Shaping a minibinder against rubrerythrin

The target was a rubrerythrin from Anaeromonas, or possibly one domain of it, with this sequence: MGYTILDILDKLIQVEINIKNVYLEVAKITKFRRVNIVARILSKDKERHIEYYKEIREENSFELEEDIPFDIYDKISFLVNQFKTRIRIENFNTLDELLDYALEYEEMNKALLIDMQGRLLRKKEDNNTVAYKVLLEIIRERQKHISNIQNFIKPKNK

The starting design was an 86-residue minibinder: MSKKLKKVKKMFKKAIEKVESQGTKKALKLAKDLRKLDKKLEAYYLNGEVVFFIIALLVIIDNSGNEAAKEDLEDFAEEALDILLN

Backbone model:
């Protein structure tokens, strides 16, 4: 048995669990009320993302998908592991610090997804695969998330 | 409109009126920013994006520097979170 888009989804779910747990720990350790409230919110939002990925996984579990070449999957797995090392518990003193951290996470996650999609798209017909379409949907949802967070954080050019 | 959303919108409008009643320039600016957010609440709720409503509220409180309104609006944020997510 080879690897499929379902195995990539499992890795993405695990990444979201990791960041959810970071926000839960931030909520436990912070002494700042607004940081506590936002950290709890961000954790709940990641729980919603986890359920979204699980629904996508279930919707696609009955489709036969072409196996991902092992060398491509191995590289994707390495990139995910590297990404996970950047998910660290920090002590935030302000709401701005927590929101900057959250935005950076979302932008790095989106960059990872785009890299995965590019490695999977090797010929024209690949844009019709379940793997391509699933990643495209996930990337679009991540961009919507980034836009929402950016709307509520002060522009850095001020 | 859902029962939860109607309750939260009513609570929010009351909180905004309390802020506005302070009468200061800072209070009037904060009330204006909160009213802009109130117009977006239903869309956030229907799109499953309530969390961004609460985050936007807390950012507006942070940026306002209005200490008199801070605790009341933080109380509202926590209560709205409980109502809309439970």

Every structure and every effect described here was computed rather than measured.

The site on the target was almost entirely helical. It offered a hydrophobic surface, including I37, V38, I41, L95, L99 and F152, alongside the positively charged side chains of R33, R34, R40, K44 and R48. The starting binder met it mainly with helices 3 and 4. Helix 3 laid nonpolar side chains against target I41, L99 and F152, while helix 4 presented acidic ones to target R33, R34 and R40. Each mutant was built on the best design so far, which we will call the template, and compared with it.

We begin on binder helix 3. Following A56W, the binder was predicted to bind about as strongly as before. The alanine had rested against target F152, and the tryptophan did the same, while binder D62 gained a contact with target R34. There was evidently room for a large ring here, but it found no new partner, and the alanine stayed.

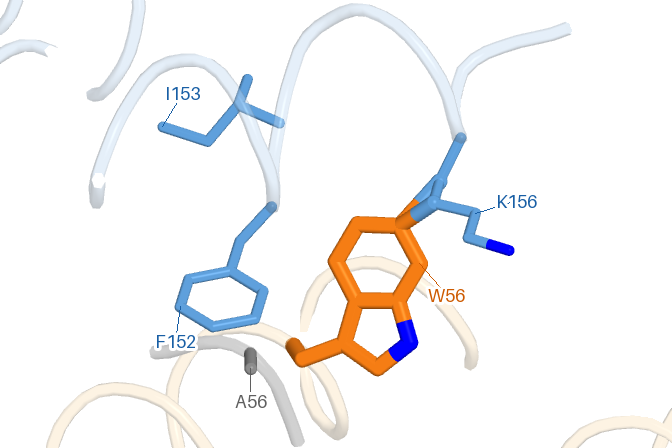
A56W is shown near target F152, I153 and K156, with the old side chain in gray, the new one in orange and the target's residues in blue. Throughout, dashed lines are the polar contacts of just the one model drawn; only those that persist from model to model count as bonds in the text.

The predicted effect of E78F on binding was severely detrimental. On binder helix 4, the glutamate had formed salt bridges with target R33 and R40 while lying against target I37. With phenylalanine, the binder could not be placed on the target with any confidence, so there were no new contacts to interpret. A ring cannot replace the charge of a carboxylate between arginines, and that was the likely cost. The template kept E78.

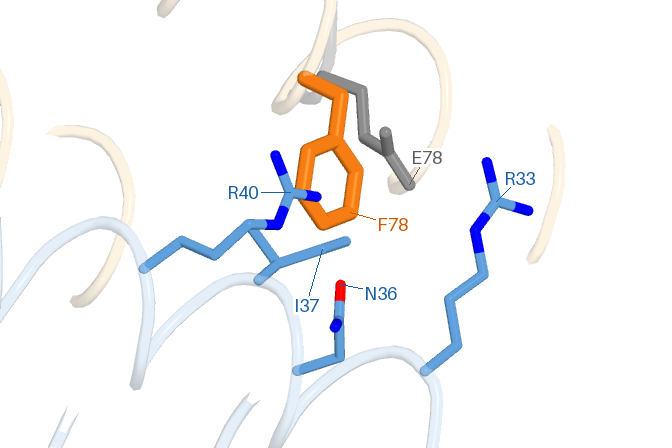
E78F is shown with the mutant laid onto the earlier design's pose, near target R33, N36, I37 and R40.

A43K, on binder helix 2, left the binder about as potent as the template in the prediction. Neither the alanine nor the lysine made a lasting contact with the target, so the added charge presumably had little to act on. The mutation was not retained.

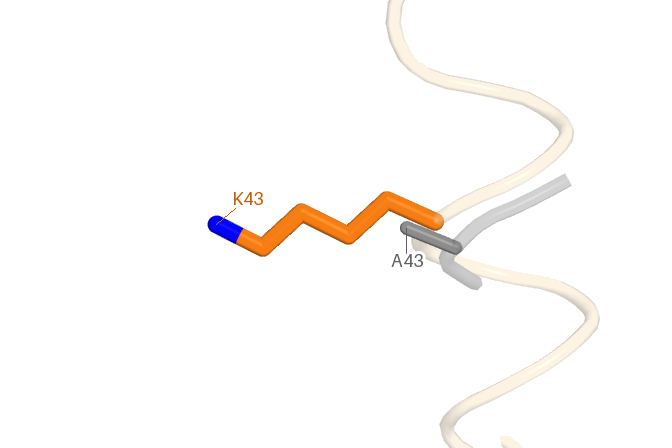
A43K is shown with no target residue close enough to be drawn.

For this binder, K70E was predicted to help binding. The lysine, on helix 4, had lain against target R34, putting positive charge next to positive charge. The glutamate formed a salt bridge with that same arginine, and binder D62 also settled against it. The natural reading is that a repulsion had become an attraction, which is a good reason to inspect any interface for neighbouring like charges. This mutant became the template.

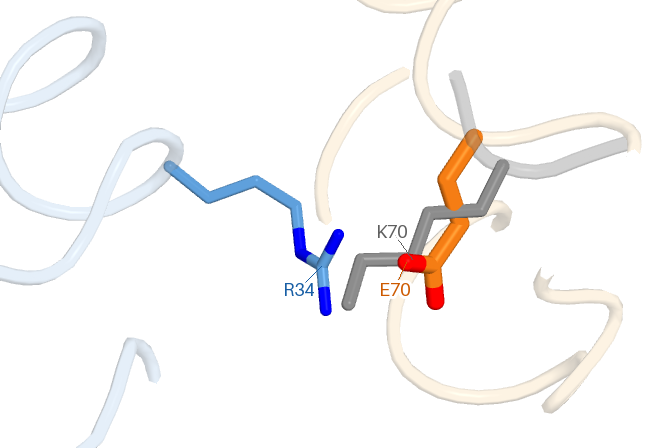
K70E is shown beside target R34.

Given D75S, binding was expected to diminish. The aspartate on binder helix 4 had made a salt bridge with target R33, whereas the serine offered a hydrogen bond. Elsewhere, binder V59 gained contact with target F152 and binder D62 paired with target K154, but these gains did not make up the difference. The lost charge may have contributed, although the contacts alone did not establish that. D75 stayed.

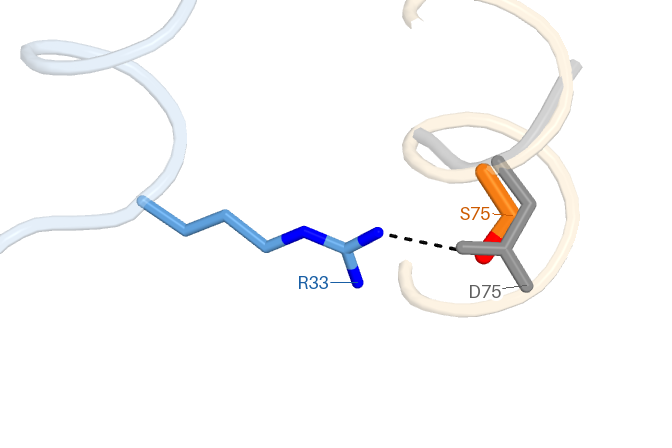
D75S is shown beside target R33.

Following E74W, the modelled binder bound more weakly. The glutamate on helix 4 had both lain against target R33 and R34 and formed salt bridges with them. Tryptophan covered those arginines and target I37, but could not pair with their charges, and binder L58 and I61 lost contact with target R34. Covering the arginines was apparently a poor substitute for balancing their charge, and the mutation was dropped.

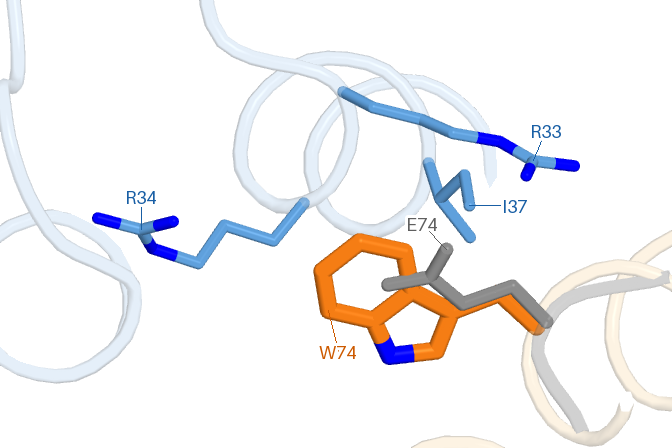
E74W is shown with target R33, R34 and I37.

The computed effect of E49D on binding was roughly neutral. The glutamate on binder helix 3 had only grazed target N148, and the shorter aspartate only grazed target R48 and N148. Binder N63 also picked up a contact with target K154. Side-chain length seemed to matter little at so marginal a position, and the template was unchanged.

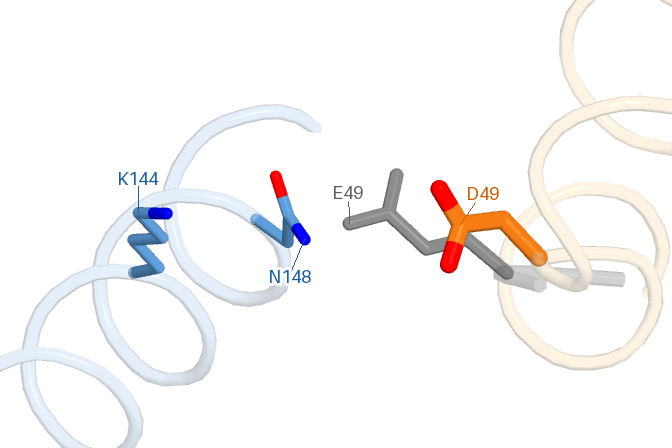
E49D is shown near target K144 and N148.

L58N rendered the binder, by prediction, far more potent than the template. The leucine on helix 3 had sat against target R34 and I37. The asparagine still touched R34 but now met target V38 in place of I37, and over on helix 4, binder L85 came into contact with target I41 and K44. A compact polar group may have suited the neighbourhood of an arginine better than leucine did, perhaps letting the helices seat differently. No new hydrogen bond appeared, though, and the contacts did not fully explain so large a gain. The template now carried K70E and L58N.

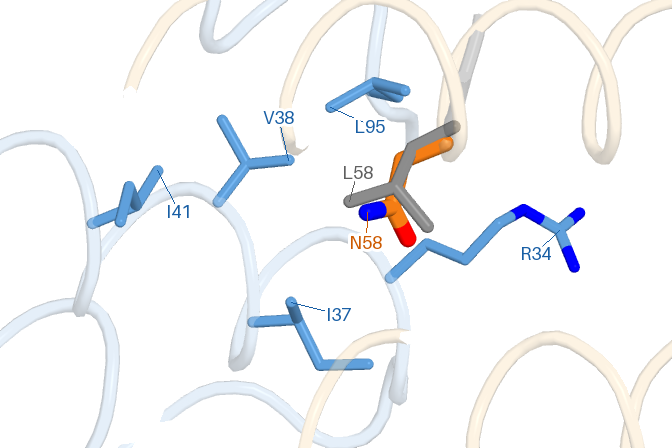
L58N is shown among target R34, I37, V38, I41 and L95.

For this binder, L28K was essentially neutral for predicted binding. The position lay on helix 2, where neither leucine nor lysine engaged the target consistently. Binder L85 lost its contact with target I41 at no evident cost, and the mutation was left behind.

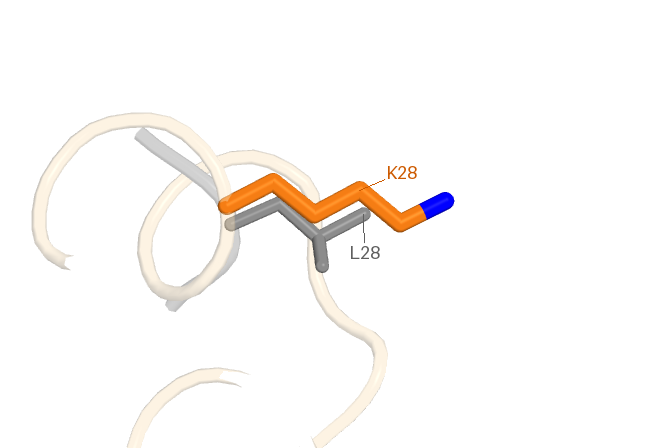
L28K is shown without target residues, none being near enough to draw.

Given N58E, the expected binding was about the same. Glutamate preserved the asparagine's contacts with target R34 and V38 and added target I37. Binder G48 gained a backbone hydrogen bond to target R48, while binder E74 lost its salt bridge to target R33 and binder L85 slipped away from target I41. These changes may have offset one another. Position 58 thus accepted either polar side chain, with no clear reward for negative charge, and the asparagine remained.

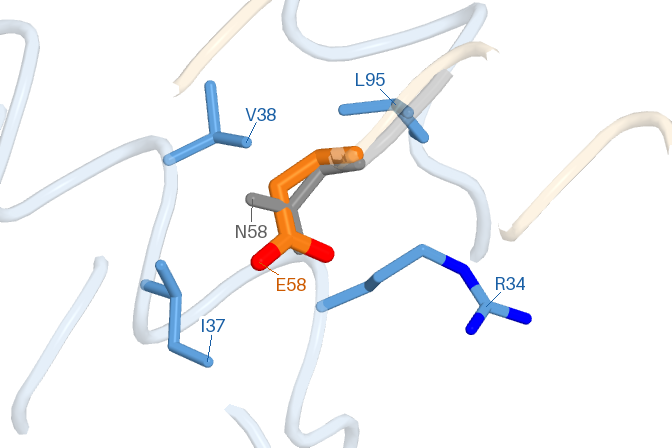
N58E is shown among target R34, I37, V38 and L95.

Following V51P, the binder was computed to bind much as before. The valine had nestled against target I41 and D45, which the proline merely brushed, and binder L85 again lost contact with target I41. Proline usually disrupts a helix, but this position lay near the start of binder helix 3, where it is more easily accommodated. That may explain the tolerance. The template kept its valine.

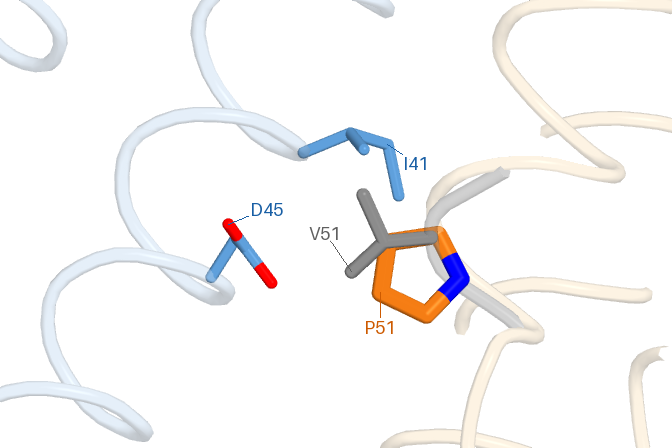
V51P is shown beside target I41 and D45.

The effect of D75T on predicted binding was close to neutral. Like serine earlier, threonine replaced the salt bridge to target R33 with a hydrogen bond. Meanwhile, target R40 switched its salt bridge from binder E78 to binder D82. Why had serine cost something when threonine did not? The contacts at position 75 gave no answer, and the two mutants came from different templates. A charge here was apparently not always required, though D75 was retained.

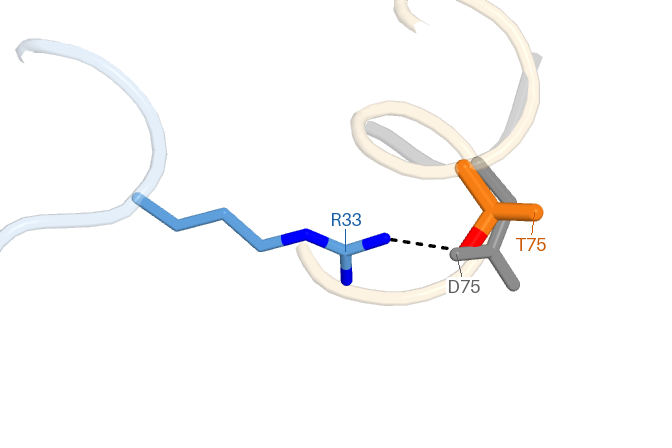
D75T is shown next to target R33.

V59W made the binder less potent than the template in the prediction. The valine on helix 3 had been in light contact with target L95, L99 and F152, whereas the tryptophan pressed against L99 alone. A loosely touched hydrophobic patch can look like a space to be filled, but the rigid ring may have been a poor match for its shape. V59 stayed.

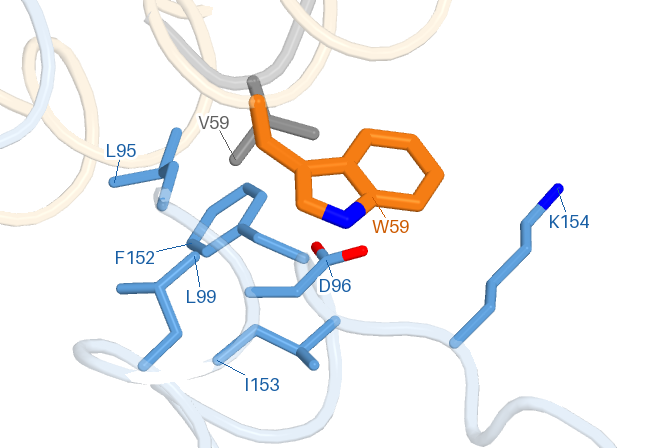
V59W is shown with nearby target residues, including L95, D96, L99 and F152.

For this binder, L85A helped predicted binding. The leucine, at the end of helix 4, had leaned on target I41 and K44, and the alanine scarcely reached them. The gains came elsewhere: binder L81 met target R40, binder D82 formed a salt bridge with that arginine, and binder G48 made a backbone hydrogen bond to target R48. Removing bulk may have allowed other parts of the binder to settle more closely. L85A joined K70E and L58N in the template.

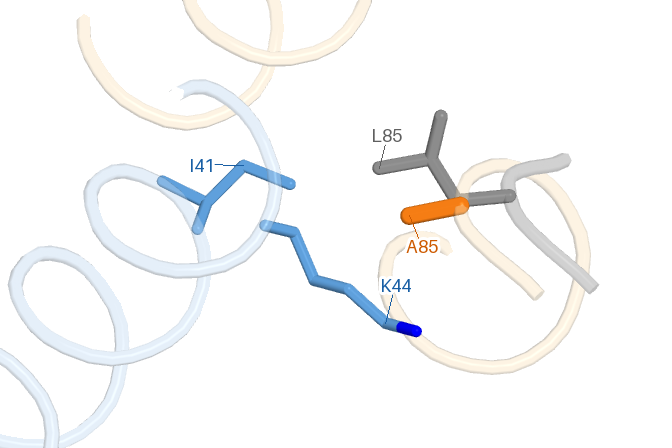
L85A is shown beside target I41 and K44.

Given E49K, binding was expected to be largely unaltered. The lysine skimmed target N148 just as the glutamate had, and binder L81 gained a contact with target I37. Binder position 49 had now tolerated both shortening and charge reversal, consistent with a place on the fringe of the interface. The mutation was not carried forward.

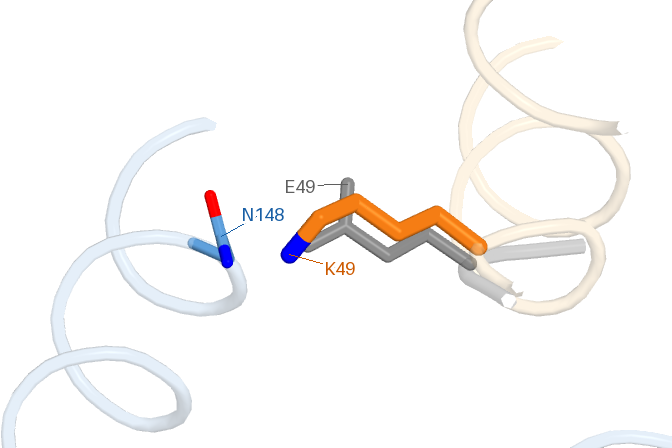
E49K is shown near target N148.

Following D82I, the binder held the target about as strongly as before in the prediction. The aspartate's salt bridge from helix 4 to target R40 gave way to a glancing contact from isoleucine. Binder E78 came to lie against that arginine, and target I37 gained contact with binder L81 while losing it with binder E74 and E78. The bridge from position 82 seemed dispensable, perhaps because binder E78 still paired with the same arginine. The template stayed as it was.

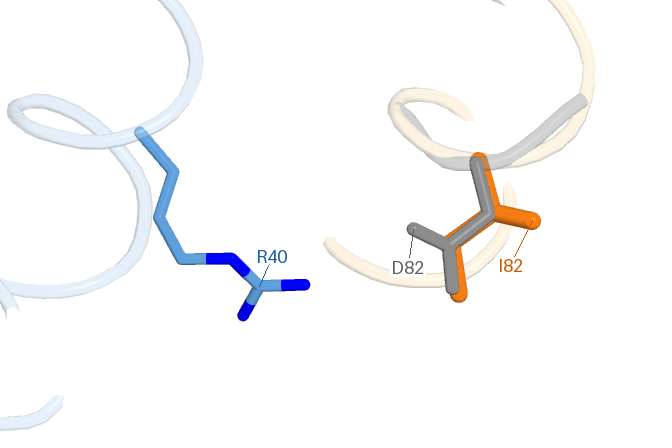
D82I is shown beside target R40.

The predicted effect of D62W on binding was strongly detrimental. The aspartate on binder helix 3 had touched target R34 and L95 and formed a salt bridge with R34, although it also sat near the like charge of target D96. Tryptophan removed that repulsion and spread across target R34, I37, V38 and L95. But the salt bridge was gone, binder N58 and I61 lost contact with target R34, and binder E74 lost contact with target I37. The ring probably both removed a useful charge and crowded its neighbours. D62 was kept.

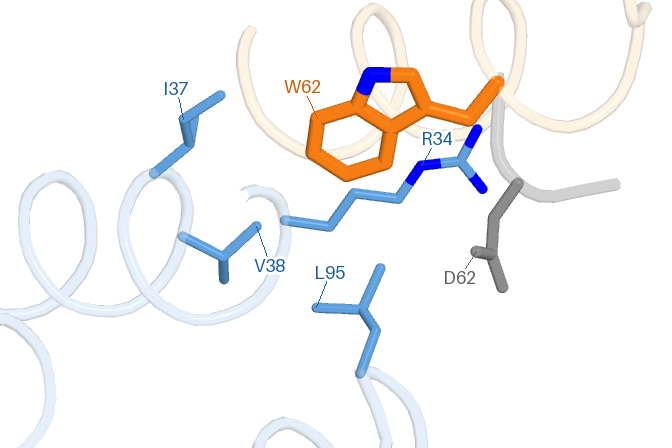
D62W is shown among target R34, I37, V38 and L95.

The best design overall carried K70E, L58N and L85A. It was predicted to bind far better than the start, with a confidently modelled interface, and had this sequence: MSKKLKKVKKMFKKAIEKVESQGTKKALKLAKDLRKLDKKLEAYYLNGEVVFFIIALNVIIDNSGNEAAEEDLEDFAEEALDILAN

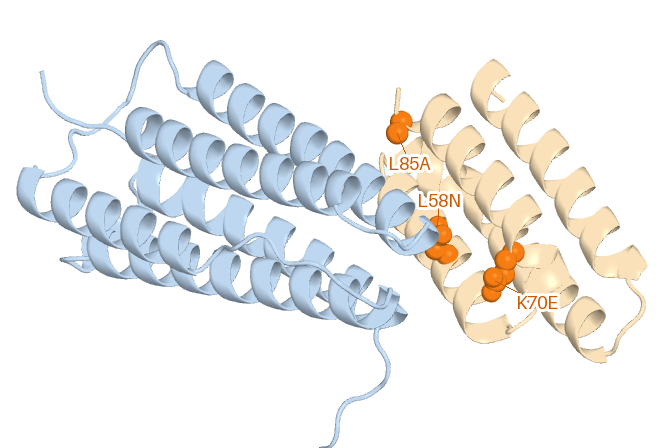
The whole final complex is shown with the target in pale blue, the binder in pale orange and the side chains that differ from the start as orange spheres.

So what did this target want from a binder? The predictions favored acidic side chains facing its arginines: binder D62 and E70 at target R34, binder E74 at target R33 and R34, and binder E78 at target R33 and R40. The charges at binder positions 75 and 82 were more negotiable. Beside this network, binder V51, I54 and L81 covered target I41, and binder F52, I55 and A56 covered target F152, although most of those nonpolar positions were never varied. The predictions also favored a polar residue over leucine at binder position 58 and a small one at 85. They argued against a positive charge at binder position 70, against tryptophan at 59, and above all against trading the acids at 62, 74 or 78 for aromatic bulk.